Researcher: The target is the lichenan-specific phosphotransferase enzyme IIB component from Bacillota, and the binder is an antibody Fv.

Target: MKILLVCSGGMSTSIVVKAVEKKAAELKEDIYVEAVSTTQFEDRVKDFDVVLIAPQVKHRKQYFDEIASKYEVPTGLIEPQAYGPFGGEKIIQQAKKLLKGV

Starting binder: VH: QVQLVQSGAEVKKPGSSVKVSCKASGGTIRSKAIGWVRQAPGQGLEWVGSVFALLRDINYARKFQGRVTITADKSSNIAYMELTSLRFEDTAVYYCARLGRVYDSSGNLQNSYGMDVWGQGTTVTVSS VL: QSALTQPPSASGSPGQSVTISCTGTYNDVEDFNYISWYQQHAGKVPKLMIFEVNKRPSGVPDRFSGSKSGNTASLTVSGLQAEDEADYYCSSYSKSTETYVFGGGTKLTVL

The two are predicted to dock like this:
């Protein structure tokens, strides 16, 4: 499963990516996560299974939804509570639910 | 447009097995669930089970548990349904269907799923 | 199998409205958020008419509408036309079994 995280950058982004990678390793699941900026998003989304939107860029959600829909890639907004060092499992489960459409 | 093309009709004896294929064209089924639905002559639609290849998620209706195996080939865009220990009441048309996101009447792609693409059906006849 | 109950038949005259019910015995509110409706003409493959209770796919006429109340979902066909004569199936995702289920189907006759 390939997760594209769209974010504003900074230290919180690498904390969240590491949290997801750590939880994926603990679960022994084949999960790839990559973080991109708003400007990189359109070029990268087609290579991913699911988009997760950082809280800091939630005002651009409509734009991300429109671009991702061209490739039938589902999108979801990460809750602020899950966007941190302990949110890895919640983020993985959110990605799975988006892929299942339930 | 995604299309689902199923393997041809089969005539089987009681106690044998059948394996029906479902090949997608015009799009991938790797990141979509493929469901299997059957319809006996003059009867309603009945859920058999599904596979989501990307998530390795496979679910069977209770009635078929132990007799059905649903698989997907990650590389070939083909899903399979195998039904074993065939009985006369297994005579039906077997459909594959994609569980996918649906464009609504306003042209917006929704997050919720429907069986929006159906295969043409495969007739399985169980007779002696 | 499924606890989705539909009337076996319904009928109406051209131009009238007909409502087909779909009632579950497993009253999970989340299960009824995923109700879909399928139309099947004789000898044809099923066609998705309504998804997520009340959403209409692109290309489906607006005279088809869906609703729910409690554990009962409804498909309403207004302005009934001869081509609406078909079998109609409700379907839901069951969270307890993690599978889809179908109702028994309703044969709609246009008089």
């Amino acid at each position: 499963m390939k997760i594209l995280l769209v974010c504003s950058g900074g230290m919180s982004t690498s904390i969240v990516v590491k949290a997801v990678e750590k939880k994926a390793a603990e679960l022994k699941e084949d999960i790839y996560v990559e973080a991109v900026s708003t400007t990189q998003f359109e070029d990268r989304v087609k290579d991913f299974d699911v988009v997760l939107i950082a809280p800091q860029v939630k005002h651009r959600k409509q734009y991300f939804d429109e671009i991702a829909s061209k490739y039938e890639v589902p999108t979801g907004l990460i809750e602020p509570q899950a966007y941190g060092p302990f949110g890895g499992e919640k983020i993985i489960q959110q990605a799975k639910k988006l892929l299942k459409g339930v | 447009q995604v299309q689902l093309v199923q393997s041809g009709a089969e005539v089987k004896k009681p106690g044998s097995s059948v394996k029906v294929s479902c090949k997608a064209s015009g799009g991938t089924i790797r990141s979509k669930a493929i469901g299997w639905v059957r319809q006996a002559p003059g009867q309603g639609l009945e859920w058999v089970g599904s596979v989501f290849a990307l998530l390795r998620d496979i679910n069977y209706a209770r009635k078929f548990q132990g007799r059905v195996t649903i698989t997907a080939d990650k590389s070939s865009n083909i899903a399979y349904m195998e039904l074993t220990s065939l009985r006369f009441e297994d005579t039906a048309v077997y459909y594959c269907a994609r569980l996918g996101r649906v464009y609504d009447s306003s042209g917006n792609l929704q997050n919720s799923y429907g069986m929006d693409v159906w295969g043409q059906g495969t007739t399985v006849t169980v007779s002696s | 199998q499924s606890a989705l109950t539909q009337p076996p038949s319904a009928s109406g005259s051209p131009g009238q409205s007909v409502t087909i019910s779909c009632t579950g015995t497993y009253n999970d509110v989340e299960d009824f958020n995923y109700i879909s409706w399928y139309q099947q003409h004789a000898g044809k493959v099923p066609k998705l008419m309504i998804f997520e209770v009340n959403k209409r796919p692109s290309g489906v006429p607006d005279r088809f509408s869906g609703s729910k109340s409690g554990n009962t979902a409804s498909l309403t066909v207004s302005g009934l036309q001869a081509e609406d004569e078909a079998d109609y199936y409700c379907s839901s995702y069951s969270k307890s079994t993690e599978t889809y289920v179908f109702g028994g189907g309703t044969k709609l006759t246009v008089l």

Numbering is sequential along the heavy chain (HC) and light chain (LC). Where is the site?

Modeller: It spans target loop residues D49, E72 and P74 and the C-terminal stretch from L99 to V102. All structures and outcomes here are computed, with no measured affinities behind them.

Researcher: Take HC N111L, S112N and Y113F. In CDR-H3, N111 and Y113 graze target G101, while S112 has no steady partner. Is this candidate predicted to bind more poorly, as my colleague thinks?

Modeller: Yes, predicted binding is weaker, with no reliable pose. Lost hydrogen-bonding groups at HC 111 and 113 may contribute.

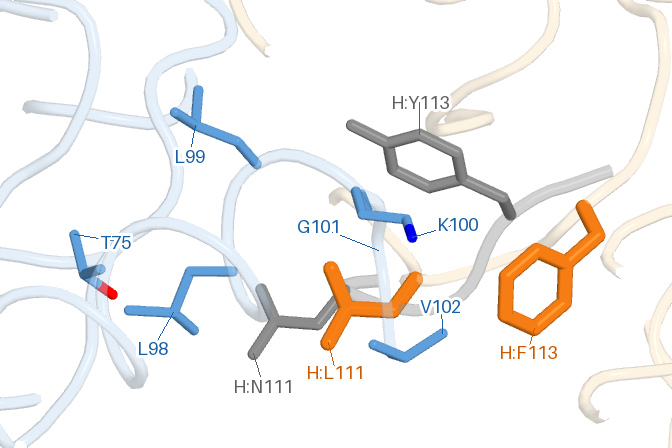
HC Y113F and N111L near target T75 and L98 to V102, with old side chains gray, new ones orange and target residues blue. Only one of the repeated predictions is pictured each time, with dashes for its possible hydrogen bonds; a bond that most other predictions lack is treated as absent in the text.

Researcher: Is HC S31Y and Y113R with LC Y34D a gain in predicted affinity? HC S31 brushes target D49 and L99, HC Y113 brushes G101, and LC Y34 makes no lasting contact.

Modeller: No, predicted affinity falls sharply and the pose is uncertain. Added bulk or new charges could be responsible.

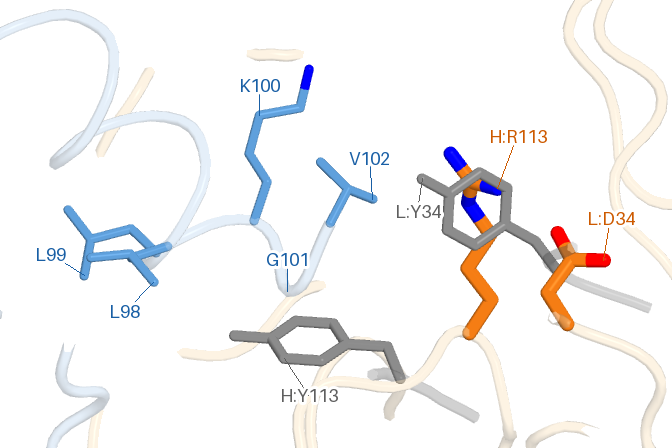
HC Y113R and LC Y34D near target L98 to V102.

Researcher: Would you expect HC L55N with Y113F to loosen the hold? L55, in CDR-H2, rests against target L99 and K100, and Y113 skims G101.

Modeller: Yes, the modelled hold loosens greatly, leaving no dependable pose. Asparagine probably suits that nonpolar patch poorly, though the missing tyrosine hydroxyl may also count.

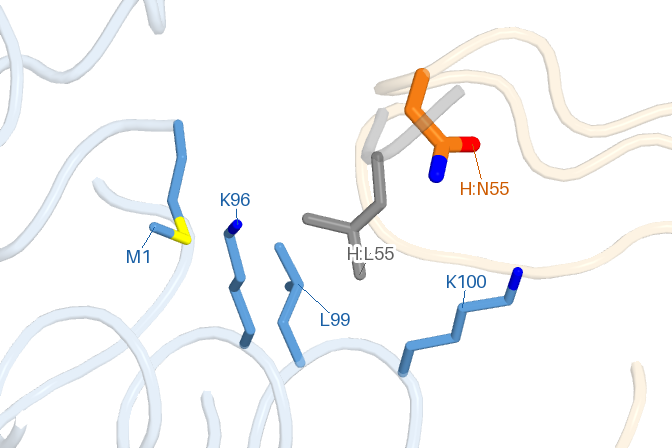
HC L55N beside target K96, L99 and K100.

Researcher: What do HC S31F and L55D do to computed affinity? S31 lightly touches target D49 and L99, and L55 lies against L99 and K100.

Modeller: They greatly reduce predicted affinity, and no pose is convincing. Despite the nearby lysine, aspartate may be a poor trade for leucine's packing; the bulky phenylalanine is another suspect.

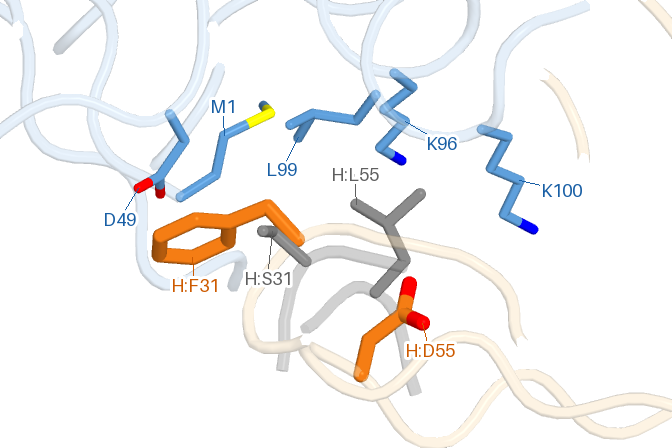
HC S31F and L55D near target D49, L99 and K100.

Researcher: How do HC L54Y and Y113D with LC Y34L affect the predicted favourability of binding? HC L54 contacts target D49 and L99, HC Y113 grazes G101, and LC Y34 lacks a steady partner.

Modeller: Computed favourability goes far down. Without a trustworthy pose, I cannot separate crowding at HC 54 from the lost tyrosines.

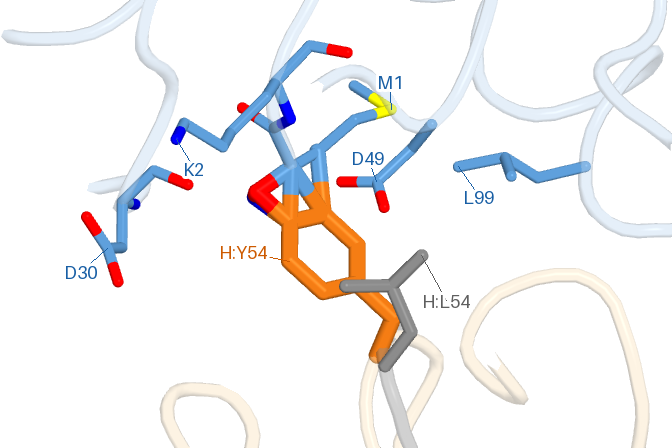
HC L54Y near target M1, D49 and L99.

Researcher: My colleague expects poorer predicted binding from HC S31N with L109N. S31 brushes target D49 and L99, and L109, in CDR-H3, leans on E72. Do you agree?

Modeller: No, predicted binding is far stronger, and this becomes the baseline. HC N31 has no steady contact and N109 only grazes target S69, but the pose shifts. HC L55 reaches target K96, while HC N111 and Y113 hydrogen-bond to the backbone of target T75 and L98, respectively. The gain probably comes from this reseating.

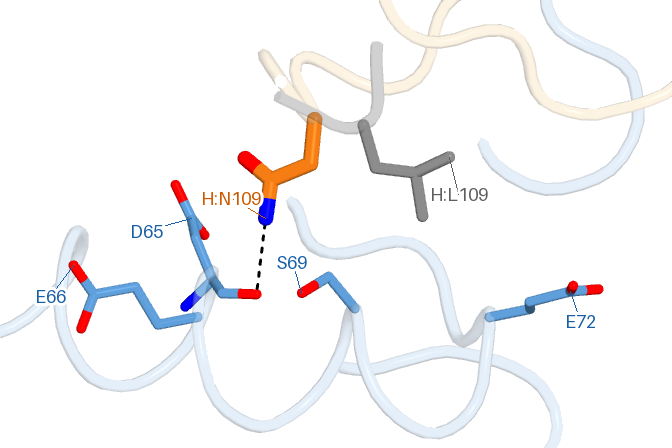
HC L109N near target D65, S69 and E72.

Researcher: Is HC R30L and N109F with LC Y93I a gain in computed affinity? HC R30 forms a salt bridge with target D49, HC N109 skims S69, and LC Y93 rests on V102.

Modeller: No, predicted affinity drops steeply, with no reliable pose. Losing the salt bridge, losing the LC ring or adding bulk at HC 109 could each contribute.

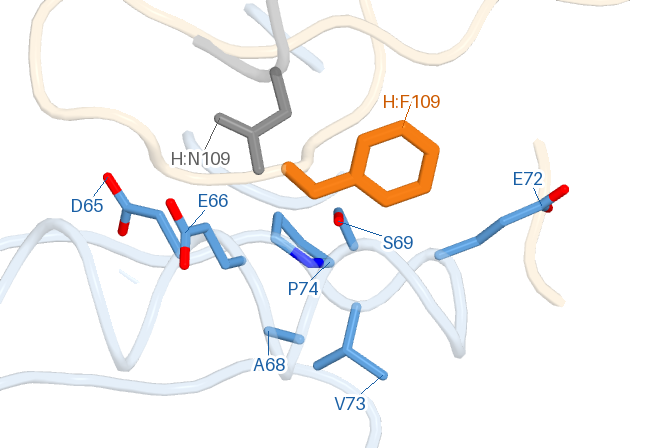
HC N109F, laid onto the earlier design's pose, near target D65, S69 and E72.

Researcher: Would you expect HC R30K, R101L and Q110R to loosen the hold? R30 pairs with target D49, R101 lies against P74, and Q110 has no lasting contact.

Modeller: No, the modelled hold tightens, making this the baseline. HC L101 covers target E72, V73 and P74, plausibly because leucine fits their nonpolar parts. HC K30 only brushes D49, which now hydrogen-bonds to HC N31, and HC R110 stays unengaged. HC K32 trades its E72 salt bridge for a bond to that residue's backbone, and HC L54 moves from target L99 to M1. No substitution earns sole credit.

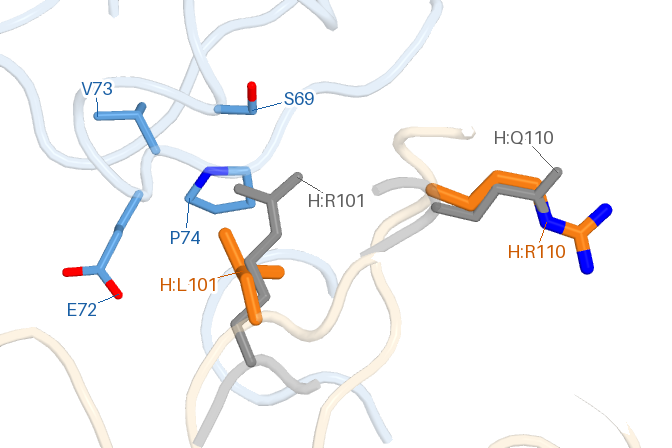
HC R101L and Q110R near target E72, V73 and P74.

Researcher: What do HC Y103F and LC E98D do to modelled affinity? HC Y103 sits against target S69, and LC E98 has no steady partner.

Modeller: They reduce predicted affinity sharply. LC D98 gains a salt bridge with target K100, but HC F103 merely grazes D65, and the hydrogen bonds from HC N31 and N109 to target D49 and D65 disappear. The new charge pair apparently cannot compensate.

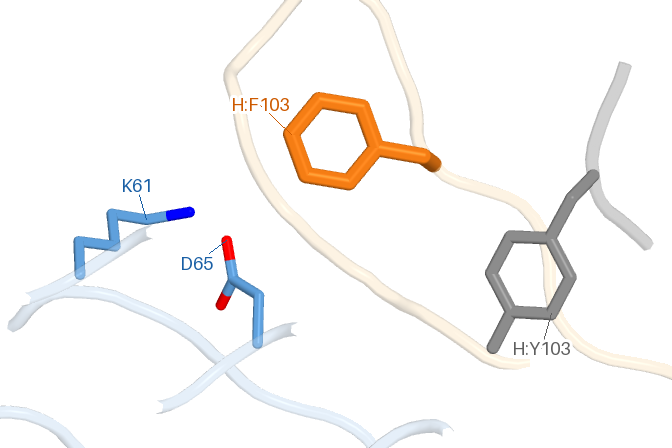
HC Y103F near target K61 and D65, with the old binder laid onto the new pose.

Researcher: How is predicted favourability affected by LC Y93A and Y100F? In CDR-L3, Y93 touches target V102, while Y100 makes no lasting contact.

Modeller: Computed favourability falls a long way. Neither new residue engages the target, the pose shifts, and HC F52 and L54 leave target K100 and M1. The LC Y93 ring may help position the binder.

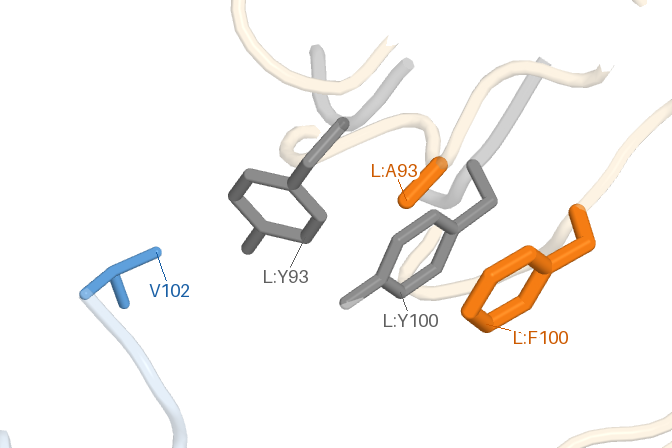
LC Y93A and Y100F near target V102.

Researcher: Is the candidate with HC F52L, L54A and N109L predicted to bind more poorly, as my colleague suspects? F52 covers target L99 and K100, and L54 covers M1 and D49. N109 touches D65 and S69, hydrogen-bonding to the D65 backbone.

Modeller: No, predicted binding is comparable, and the baseline stays. In a shifted pose, HC L52 keeps target L99, A54 keeps D49 and L109 keeps S69. HC A54 and L109 also form backbone-to-backbone hydrogen bonds with target M1 and T75, respectively, which may offset lost packing.

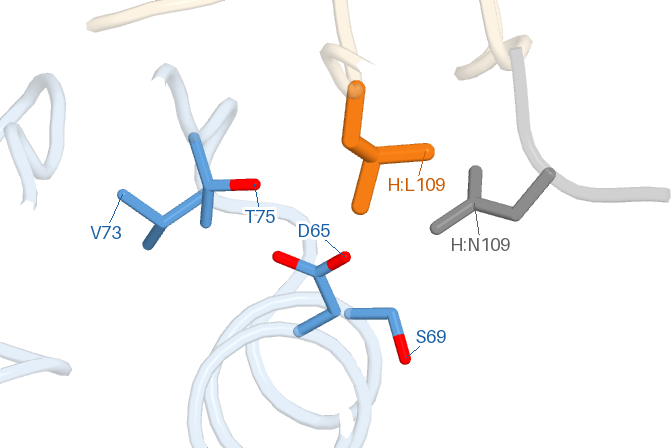
HC N109L near target D65, S69 and T75, with the old binder laid onto the new pose.

Researcher: Is HC K32R with L101P a gain in computed affinity? K32 hydrogen-bonds to the backbone of target E72, and L101 covers E72 to P74.

Modeller: No, predicted affinity is much lower. HC R32 forms a salt bridge with E72, but P101 loses contact, and HC N31, N109 and Y113 each lose a hydrogen bond. The loops may be seated less well.

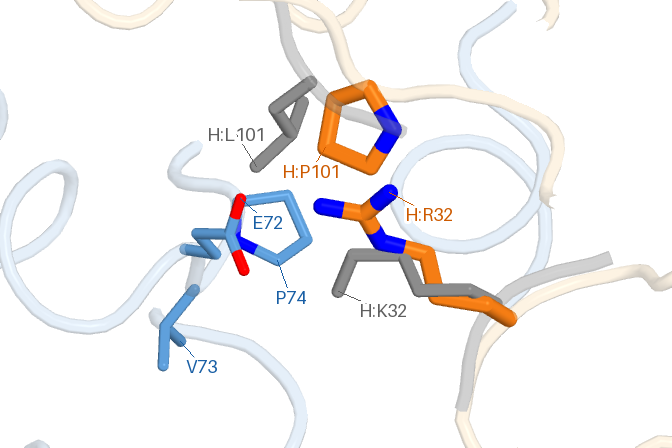
HC L101P and K32R near target E72, V73 and P74.

Researcher: Would you expect HC L101F with LC Y34K and Y93R to loosen the hold? HC L101 spans target E72 to P74, LC Y34 brushes G101, and LC Y93 meets V102.

Modeller: Yes, the modelled hold is far looser. HC F101 keeps those contacts and adds target S69, but neither new LC residue engages, and HC N111 leaves P74. The lost LC rings are plausible causes, though the larger phenylalanine might displace its neighbours.

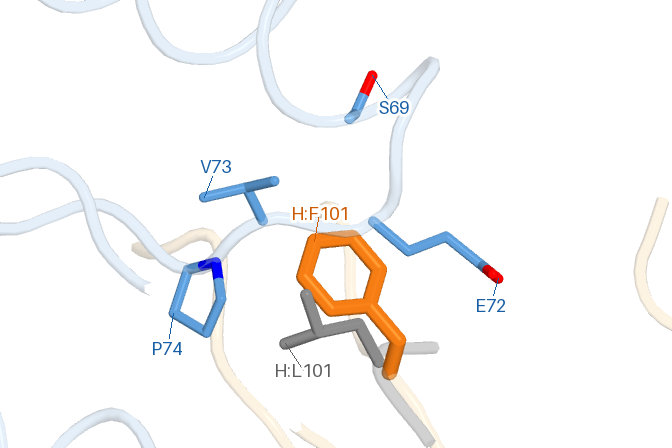
HC L101F against target S69, E72, V73 and P74.

Researcher: What do HC F52L, L54A and L101P do to computed affinity? The old residues contact, respectively, target L99 and K100, M1 and D49, and E72 to P74.

Modeller: They leave predicted affinity about level, so the baseline stands. HC L52 retains both partners, A54 bonds backbone-to-backbone with target M1, and P101 again disengages. HC D116 no longer sits near the like-charged target E72, which may compensate. The earlier loss with proline therefore probably involves HC K32R or the combination.

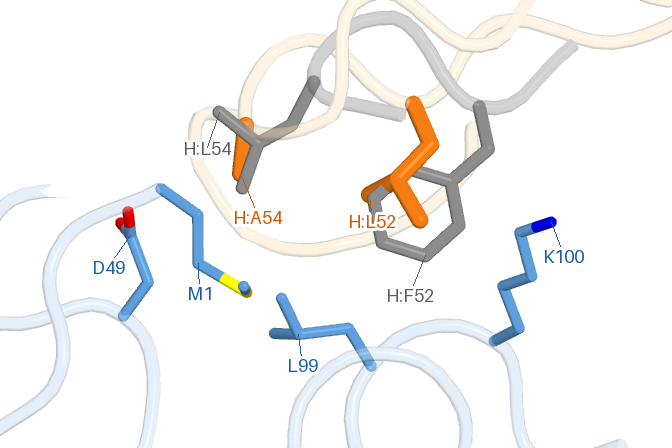
HC L54A and F52L near target M1, D49, L99 and K100.

Researcher: How do HC L54I and N111S affect predicted favourability? L54 touches target M1 and D49, while N111 lies on P74 and hydrogen-bonds to the T75 backbone.

Modeller: Computed favourability drops greatly. The pose shifts, HC I54 trades target M1 for L99, and HC S111 only skims L98 and G101. Serine is probably too short to reach T75, though isoleucine may share the blame.

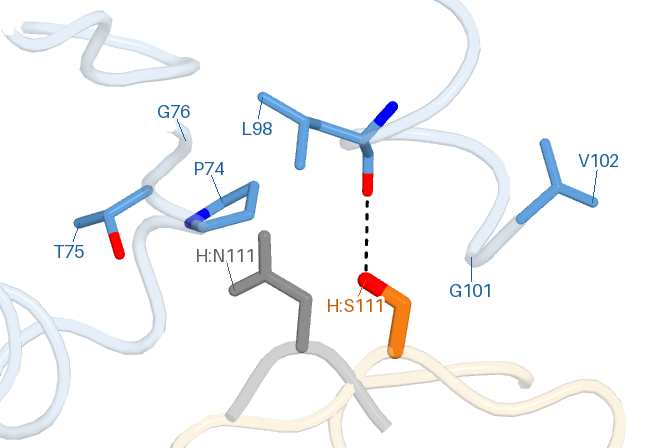
HC N111S near target P74, T75, L98 and G101.

Researcher: My colleague thinks HC Y113E with LC Y34G gives poorer predicted binding. HC Y113 hydrogen-bonds to the backbone of target L98 and L99 and lies against K100 and G101; LC Y34 grazes G101. Is my colleague right?

Modeller: Yes, predicted binding is far weaker. HC E113 just brushes target G101 and V102, LC G34 makes no steady contact, and the shifted pose breaks HC D57's salt bridge with target K100. Glutamate probably cannot replace a ring bearing a hydrogen-bond donor.

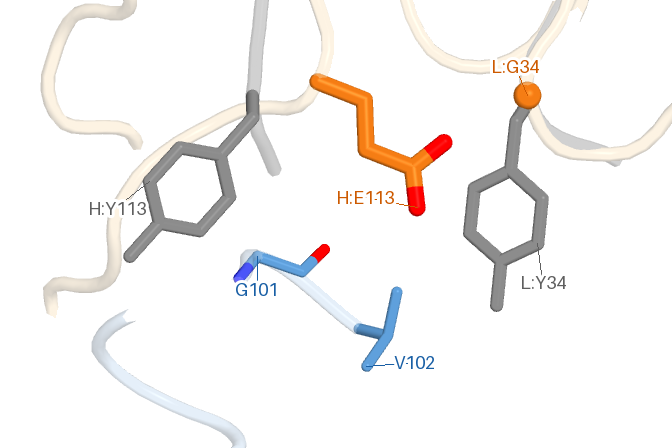
HC Y113E and LC Y34G near target G101 and V102, with the old binder laid onto the new pose.

Researcher: Which design is best overall?

Modeller: The one carrying HC R30K, S31N, R101L, L109N and Q110R, predicted to bind far better than the start, with a confidently modelled interface.

Final binder: VH: QVQLVQSGAEVKKPGSSVKVSCKASGGTIKNKAIGWVRQAPGQGLEWVGSVFALLRDINYARKFQGRVTITADKSSNIAYMELTSLRFEDTAVYYCARLGLVYDSSGNNRNSYGMDVWGQGTTVTVSS VL: QSALTQPPSASGSPGQSVTISCTGTYNDVEDFNYISWYQQHAGKVPKLMIFEVNKRPSGVPDRFSGSKSGNTASLTVSGLQAEDEADYYCSSYSKSTETYVFGGGTKLTVL

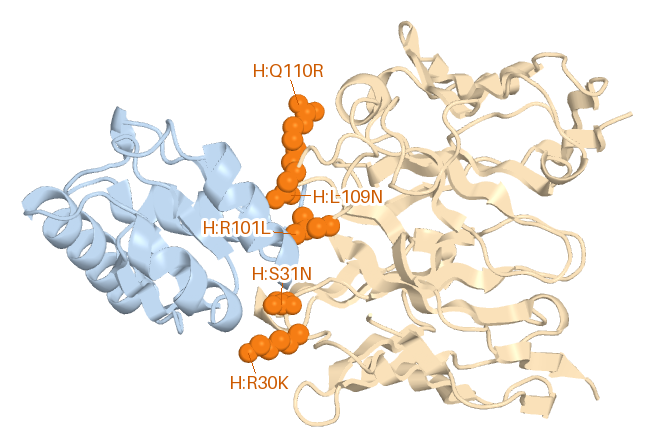
The final complex, target pale blue and binder pale orange, with side chains that differ from the start as orange spheres.

Researcher: What does this target want from a binder?

Modeller: The predictions favor nonpolar side chains at HC 52 and 55 against target L99 and K100, with HC D57 pairing with that lysine. They favor HC N111 and Y113 bonding to the target backbone at T75, L98 and L99, and LC Y93 against V102. The best design also places HC N31 at target D49, HC K32 and R98 at E72, HC L101 over E72 to P74, and HC Y103 and N109 along the helix bearing S69.

Smaller residues at HC 52 and 54 are tolerated, as is leucine at HC 109 or proline at HC 101 alongside them. Because substitutions come in groups, the cautions are inferences: avoid polar residues at HC 55, aromatic ones at HC 31, and replacing HC N111, HC Y113 or LC Y93. Above all, avoid trading well-placed hydrogen bonds and packing for a new salt bridge.